# Fitting a nanobody to a helix of a DUF5655 protein

An isoleucine near the end of a helix is the landmark of this site, a hydrophobic side chain with glutamine and glutamate a turn away. It belongs to our target, a DUF5655 domain-containing protein from unclassified Chloroflexota, possibly shown here as a single domain. The structures and binding effects that follow are a prediction model's presumably reasonable guesses, and none has been measured.

Target: MEQLDPVILRITKSQIAFYHRRAFAWAWIPSRYLPRATAPLVLSLSLHRRDPSTRWKEIVEPAAGHFMHHLELFSVDQLDVQLLGWLQEAFILAG

Starting nanobody: EVQLVESGGGLVQAGGSLRLSCVASGISISSNSVAWYRQPPGNERDWVATIVGDRTAYADSVKGRFTVSRDNAKNTLYLQMNSLEPEDTATYYCWDNLNLIWGQGTLVTVSS

Predicted starting complex, target first:
């Protein structure tokens, strides 16, 4: 995120939302909301396409042409070039 | 088969310019998220710039000096590098985030 400019954070009790004109990514803690959740953190991204990667826990289309991708994060090793590329895509599309 | 091939690297004096090319084959890059990364000697690979459709984003260290662009007819990604500094010395790689493929890299050396 520090490589993306400008990004505005909105912090609430339930999540951190990342904005570039509109929200494009969210970080939240699933154990607060899901009784059997094992991941300490979920990262959610808005893309204009359904990404074929098997890494996504779930992909939903809450609005036509807008696909919410959910990724469970267990360790910093998952913060790789592919994830950075998805974040860059979401950031670019939001602006 | 899918392939990305970078070219245009070389030795240049500080303040100079270079244009790098990345030619894609086996895929179209017109709709993909494609990016430039660079690896300075003895260091990790760092993000430089990304293009998605008509939109671009840049690392702070290169804003105003580097421009990423794409020629869909030639299936080629470009990086125009101006006002080069010795700190820009690195091997430059292109990356396709959909197909998860790197090019082989092209070396840029900026002398003072």
């Amino acid at each position: 995120m520090e490589q993306l400019d400008p990004v505005i954070l909105r912090i609430t009790k339930s999540q951190i939302a990342f904005y570039h004109r509109r929200a494009f990514a969210w970080a939240w803690i699933p154990s607060r909301y899901l009784p059997r959740a094992t991941a300490p953190l979920v990262l959610s991204l808005s893309l204009h396409r359904r990404d074929p990667s098997t890494r996504w826990k779930e992909i939903v289309e809450p609005a036509a042409g807008h696909f919410m991708h959910h990724l469970e994060l267990f360790s910093v090793d998952q913060l790789d070039v592919q994830l950075l590329g998805w974040l860059q895509e979401a950031f670019i599309l939001a602006g | 088969e899918v392939q990305l091939v970078e070219s245009g690297g070389g030795l240049v004096q500080a303040g100079g310019s270079l244009r790098l090319s990345c030619v894609a084959s086996g895929i179209s890059i017109s709709s993909n998220s494609v990016a430039w990364y660079r690896q300075p000697p003895g260091n990790e690979r760092d993000w430089v710039a990304t293009i998605v459709g008509d939109r671009t984003a840049y690392a702070d260290s290169v804003k105003g000096r580097f421009t990423v662009s794409r020629d869909n007819a030639k299936n080629t990604l470009y990086l125009q590098m101006n006002s080069l500094e010795p700190e820009d010395t690195a091997t430059y790689y292109c990356w396709d985030n959909l197909n998860l493929i790197w090019g082989q890299g092209t070396l840029v050396t900026v002398s003072s």

Numbering is sequential along each chain, with no antibody scheme applied. The nanobody's CDR2 meets that isoleucine, target I92, while CDR3 lies near target V81 and Q82. Mutations are always in the nanobody, and each round is compared with the parent sequence, the best design so far.

## Round 1: T50L and N97P

T50 in CDR2 hydrogen-bonds to target Q88 and rests against I92, while N97 in CDR3 bonds to the backbone of target Q82. Predicted binding is far weaker, with no reliable pose. Leucine cannot replace the hydroxyl and proline stiffens the loop, so either could be responsible.

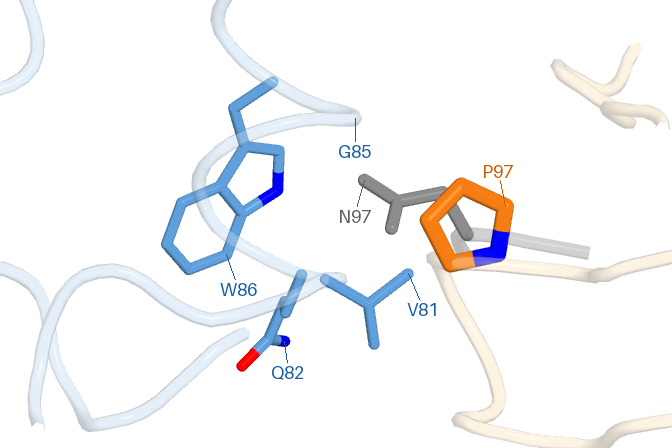
N97P overlaid on the parent's pose near target Q82 and G85, with the old side chain gray, the new one orange and target residues blue. The close-ups each come from a single predicted structure, whose polar contacts are dashed; the text counts only contacts that most of the models share.

## Round 2: S33T

S33 in CDR1 lies against target E89. The modelled interface improves, and T33 joins the parent sequence. Threonine keeps the contact and adds a hydrogen bond to E89, perhaps because its methyl group steadies the hydroxyl.

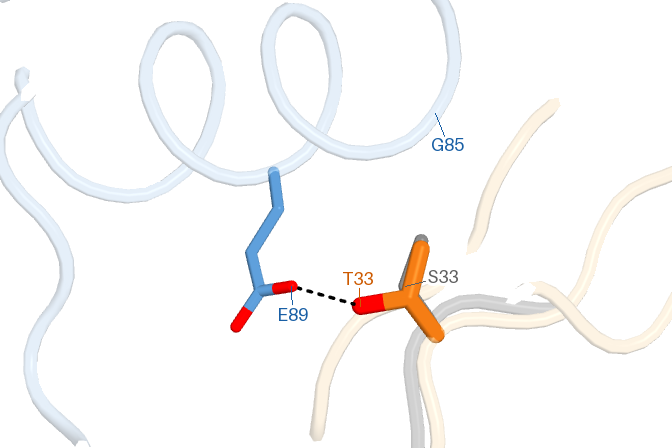
S33T beside target G85 and E89.

## Round 3: A57K

A57 in CDR2 touches target F91 and I92. The mutation is computed to be strongly unfavorable, and no convincing complex emerges. A long, charged side chain may be hard to accommodate there in this parent.

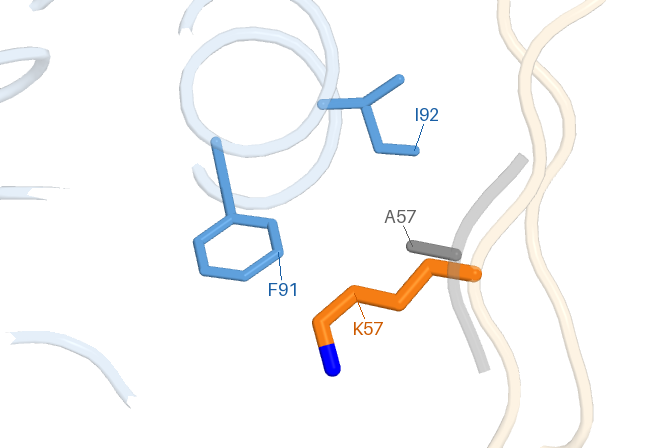
A57K beside target F91 and I92.

## Round 4: A57K and L100S

The same lysine now comes with a mutation of CDR3's L100, which leans on target Q82. Predicted binding is stronger, and both are carried forward.

S100 hydrogen-bonds to Q82. K57 reaches the backbone of target E2 and D5, whose carbonyls suit its amine, and lies along Q3, L4 and F91. The nanobody's framework Y37 and D60 also gain bonds to that N-terminal segment, although some packing on the helix is lost. Serine evidently makes the lysine workable, perhaps by letting the nanobody settle differently, but it is never tested alone.

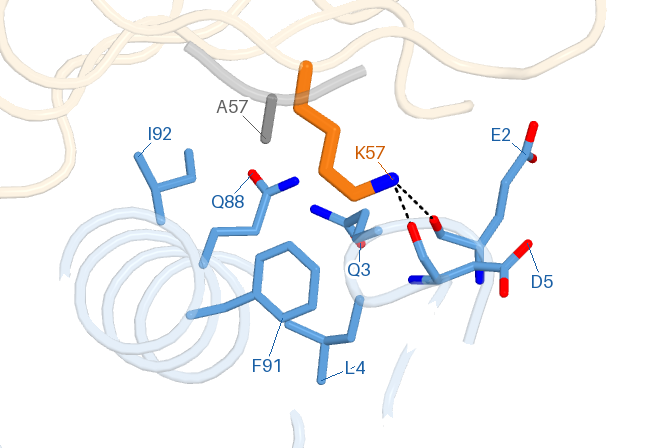
A57K among target E2, Q3, L4, D5 and F91.

## Round 5: T33S, T50S and S100T

These hydroxyl-bearing residues bond to target E89, Q88 and Q82, respectively. The modelled interface deteriorates sharply, leaving no dependable pose. Every hydroxyl survives, which suggests that shape matters too, and T33S reverses the gain of round 2.

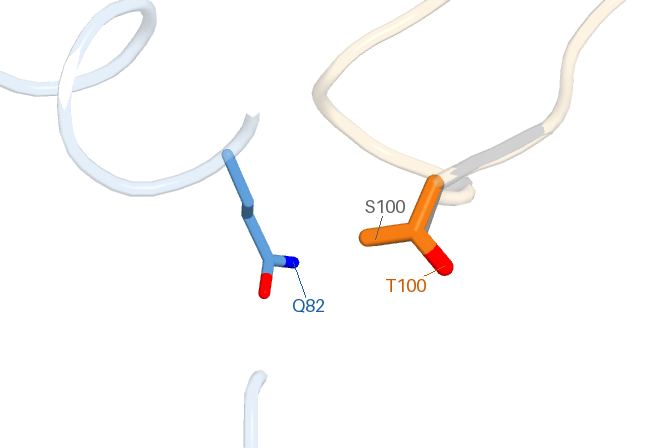
S100T overlaid on the parent's pose beside target Q82.

## Round 6: T33W, A59G and N97S

T33 bonds to target E89, A59 in CDR2 grazes target E2, and N97 bonds to the target's Q82 backbone. Together the mutations are computed to be highly unfavorable, and placement becomes uncertain. Tryptophan may crowd the helix, or serine may fall short of the backbone.

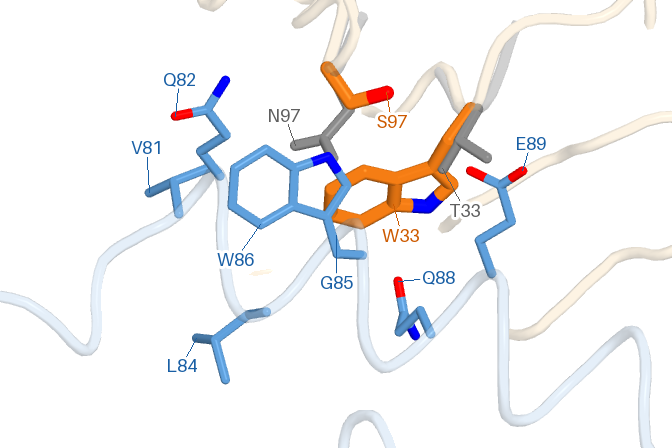
T33W and N97S overlaid on the parent's pose near target Q82, G85 and E89.

## Round 7: K57A and S100D

K57 holds the target's N-terminal backbone, and S100 bonds to target Q82. Predicted binding is much weaker, without a trustworthy pose. Alanine cannot make the lysine's bonds, and aspartate brings negative charge toward an already acidic surface, so both are suspect.

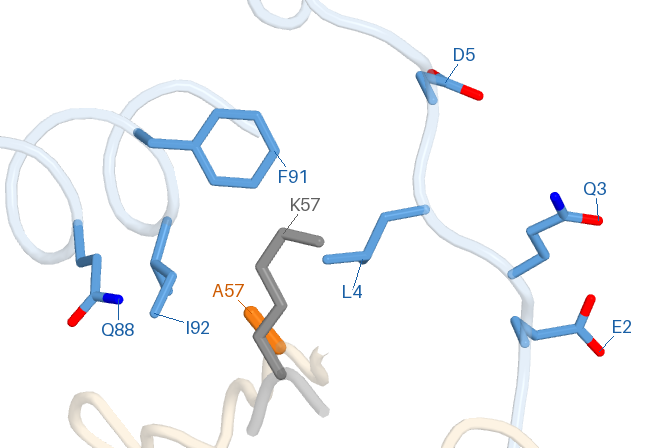
K57A near target E2, D5 and F91.

## Round 8: V52M and W95Y

V52 in CDR2 sits against target E89 and I92, and W95 in CDR3 covers target V81 and Q82. The modelled interface deteriorates badly, with no settled arrangement. A longer side chain at one patch and a smaller ring at the other could each spoil the fit.

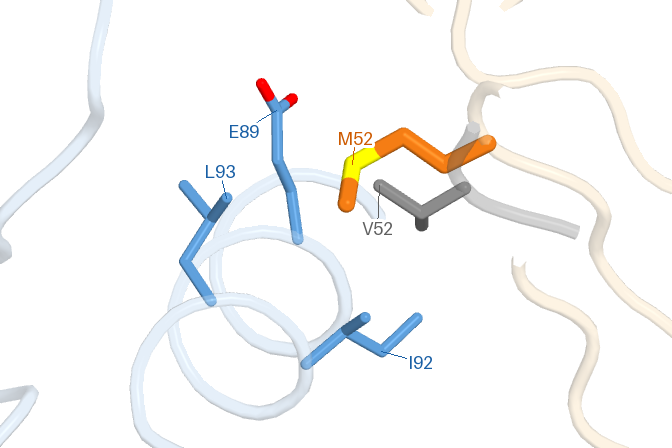
V52M beside target E89, I92 and L93.

## Round 9: W95L

Here W95, over target V81 and Q82, changes alone. Predicted binding is far weaker, and the nanobody finds no reliable position. Hydrophobicity alone seems insufficient, and the broad indole ring is probably what this patch needs.

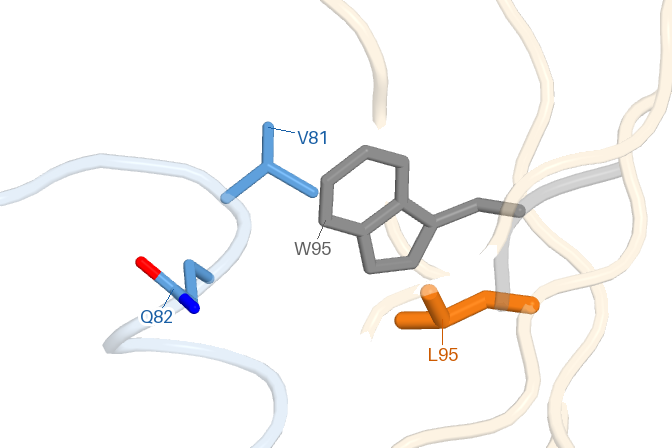
W95L beside target V81 and Q82.

## Round 10: K57F

K57 bonds to the backbone of target E2 and D5 and touches Q3, L4 and F91. The mutation is computed to be unfavorable, though a pose persists. Phenylalanine settles on target Q88, F91 and I92, while the bonds from nanobody Y37 to target Q3 and from T33 to target E89 disappear. Helix packing apparently cannot repay the lost polar contacts.

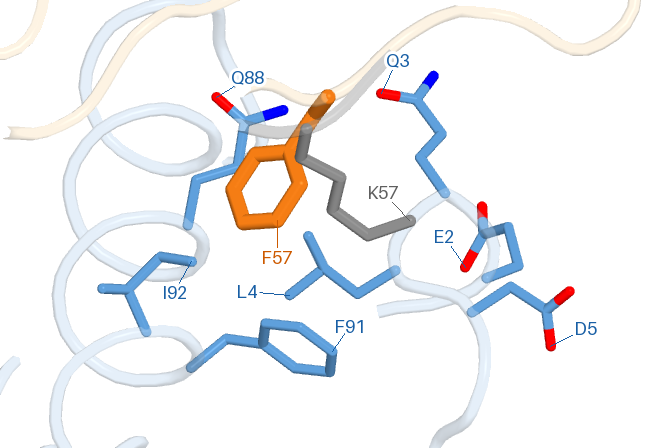
K57F among target E2, D5, Q88, F91 and I92.

## Round 11: K57N, A59Y and W95V

K57 and A59 face the target's N-terminus, and W95 lies on target V81 and Q82. The modelled interface deteriorates severely and has no clear geometry. Given round 9, losing tryptophan could suffice, though asparagine also lacks lysine's reach.

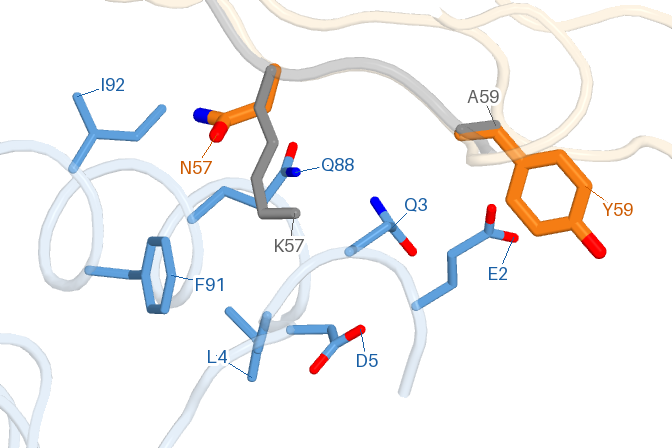
K57N and A59Y overlaid on the parent's pose near target E2, Q3 and D5.

## Round 12: V52I and W95R

V52 contacts target E89 and I92, and W95 contacts target V81 and Q82. This pair is computed to be very unfavorable, yielding no credible complex. Charged arginine is probably a poor cover for valine, and it prevents a separate verdict on the milder V52I.

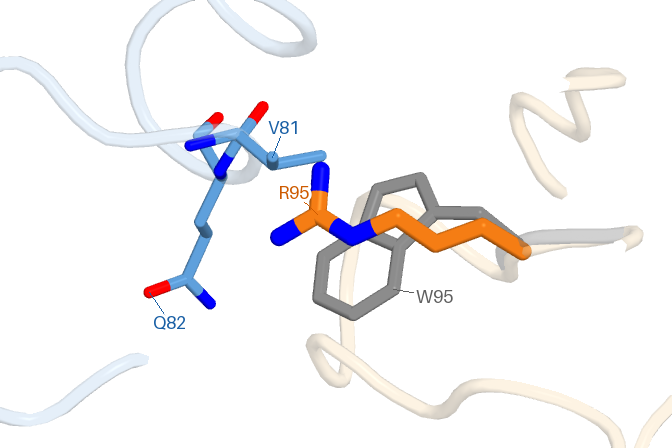
W95R overlaid on the parent's pose beside target V81 and Q82.

## Round 13: T33I and W95Y

T33 offers its hydroxyl to target E89, while W95 rests on target V81 and Q82. Predicted binding is again much weaker, with the pose unresolved. Isoleucine keeps the branching but cannot make the hydrogen bond, and tyrosine may cover too little.

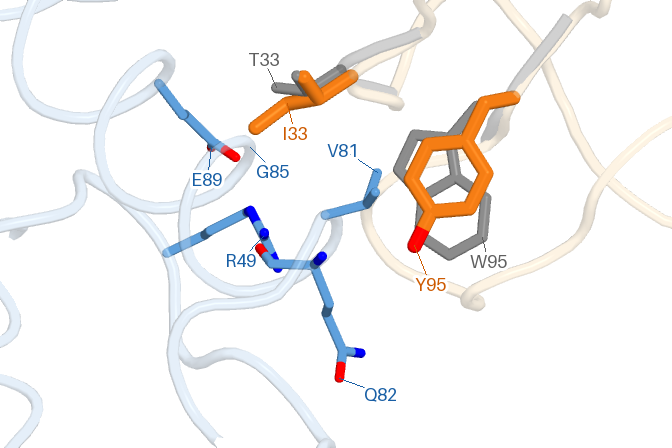
T33I and W95Y overlaid on the parent's pose near target V81, Q82 and E89.

## Round 14: N97G and L98I

N97 bonds to the target's Q82 backbone and touches G85, and its CDR3 neighbor L98 meets target P52. The modelled interface deteriorates greatly, and no firm placement remains. Glycine removes the amide and may loosen the loop, though isoleucine could contribute.

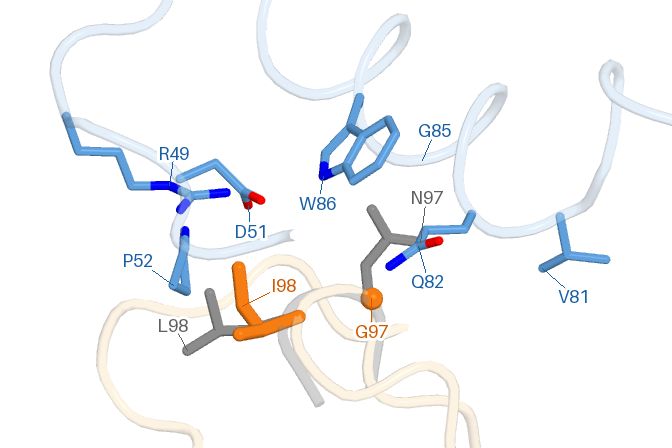
N97G and L98I overlaid on the parent's pose near target P52, Q82 and G85.

## Round 15: R55K

R55 in CDR2 lies on target I92 and bonds to its backbone. Predicted binding is essentially unchanged, and the parent keeps arginine. Lysine retains the packing without the hydrogen bond, suggesting that this bond contributes little.

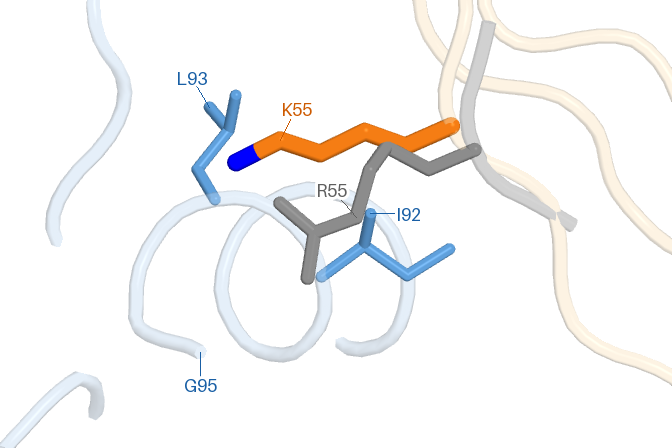
R55K near target I92, L93 and G95.

## Round 16: T33F and L98F

T33 bonds to target E89, and L98 touches target P52. The mutations are computed to be strongly unfavorable, with no well-defined complex. Either ring could crowd the interface, and the E89 bond is again sacrificed.

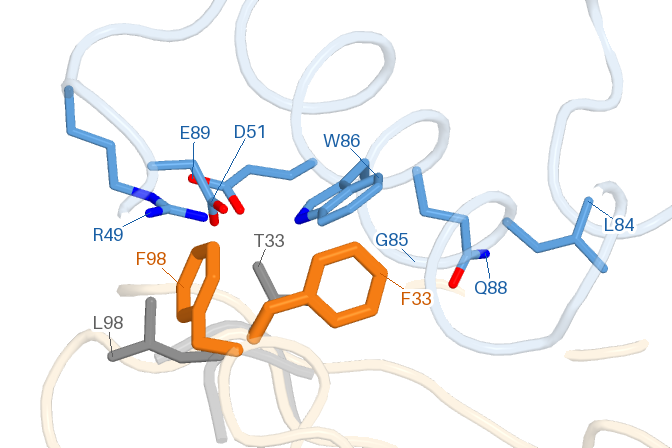
T33F and L98F overlaid on the parent's pose near target R49, G85 and E89.

## Round 17: V34M, T56V and L98N

V34 in CDR1 and T56 in CDR2 have no consistent target contact, while L98 rests on target P52. The modelled interface improves, and all three enter the parent sequence.

M34 and V56 remain off the interface, and N98 only brushes target R49 and E89. Elsewhere, nanobody W47 gains a hydrogen bond to target Q88, and K57 picks up target I92. The effect may be indirect, and the contacts do not single out one mutation.

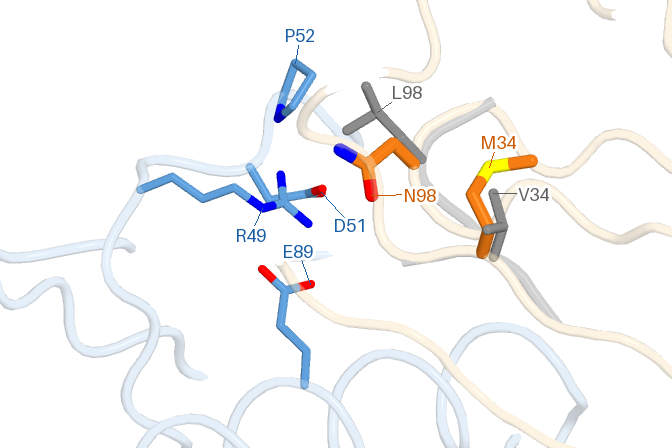
L98N and V34M, shown with target R49, P52 and E89.

## Round 18: R55Y, N98E and S100Y

R55 now bonds to the backbone of target I92 and G95, N98 skims target R49 and E89, and S100 bonds to target Q82. Predicted binding is far weaker, without a dependable pose. Glutamate may be repelled by E89, or either tyrosine may be too bulky.

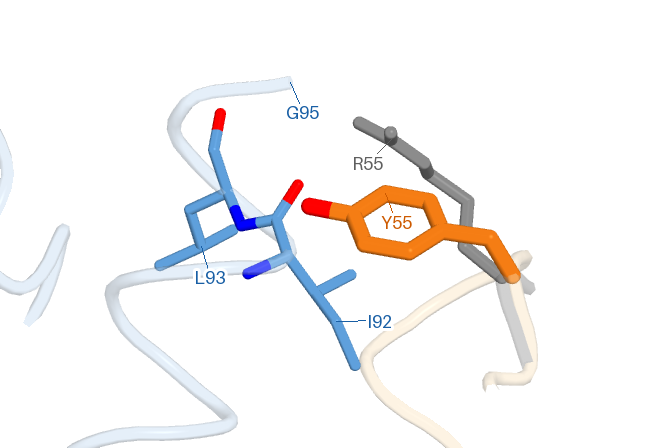
R55Y overlaid on the parent's pose near target I92, L93 and G95.

## What this target wants

The best design is that of round 17, carrying S33T, V34M, T56V, A57K, L98N and L100S. Its predicted binding is far stronger than the starting nanobody's, with moderate confidence in the interface.

Final nanobody: EVQLVESGGGLVQAGGSLRLSCVASGISISSNTMAWYRQPPGNERDWVATIVGDRVKYADSVKGRFTVSRDNAKNTLYLQMNSLEPEDTATYYCWDNNNSIWGQGTLVTVSS

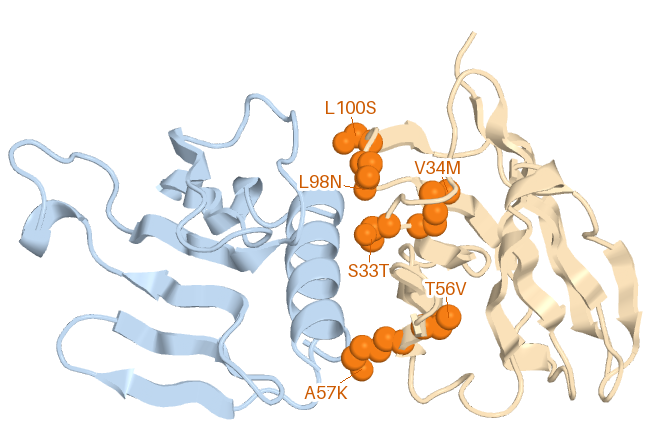
The final complex, with the target pale blue, the nanobody pale orange and side chains that differ from the start as orange spheres.

The predictions favor compact polar side chains along the target helix: T33 for target E89, T50 for target Q88, and N97 and S100 for target Q82. The case for T33 is clearest, since the others change only in combinations. At the helix's near end, target V81 wants the broad ring of W95, supported by framework Y37 and W102. At the far end, target I92 is covered by V52 and by position 55, where arginine and lysine serve about equally.

Position 57 favors a lysine reaching the target's N-terminal backbone, provided serine accompanies it at 100. The predictions argue against phenylalanine at 57, lysine there with L100, and leucine at 95. More tentatively, because the evidence comes from combined mutations, they discourage any other replacement of W95, large or nonpolar residues at 33, loss of N97, and acidic residues at 98 or 100.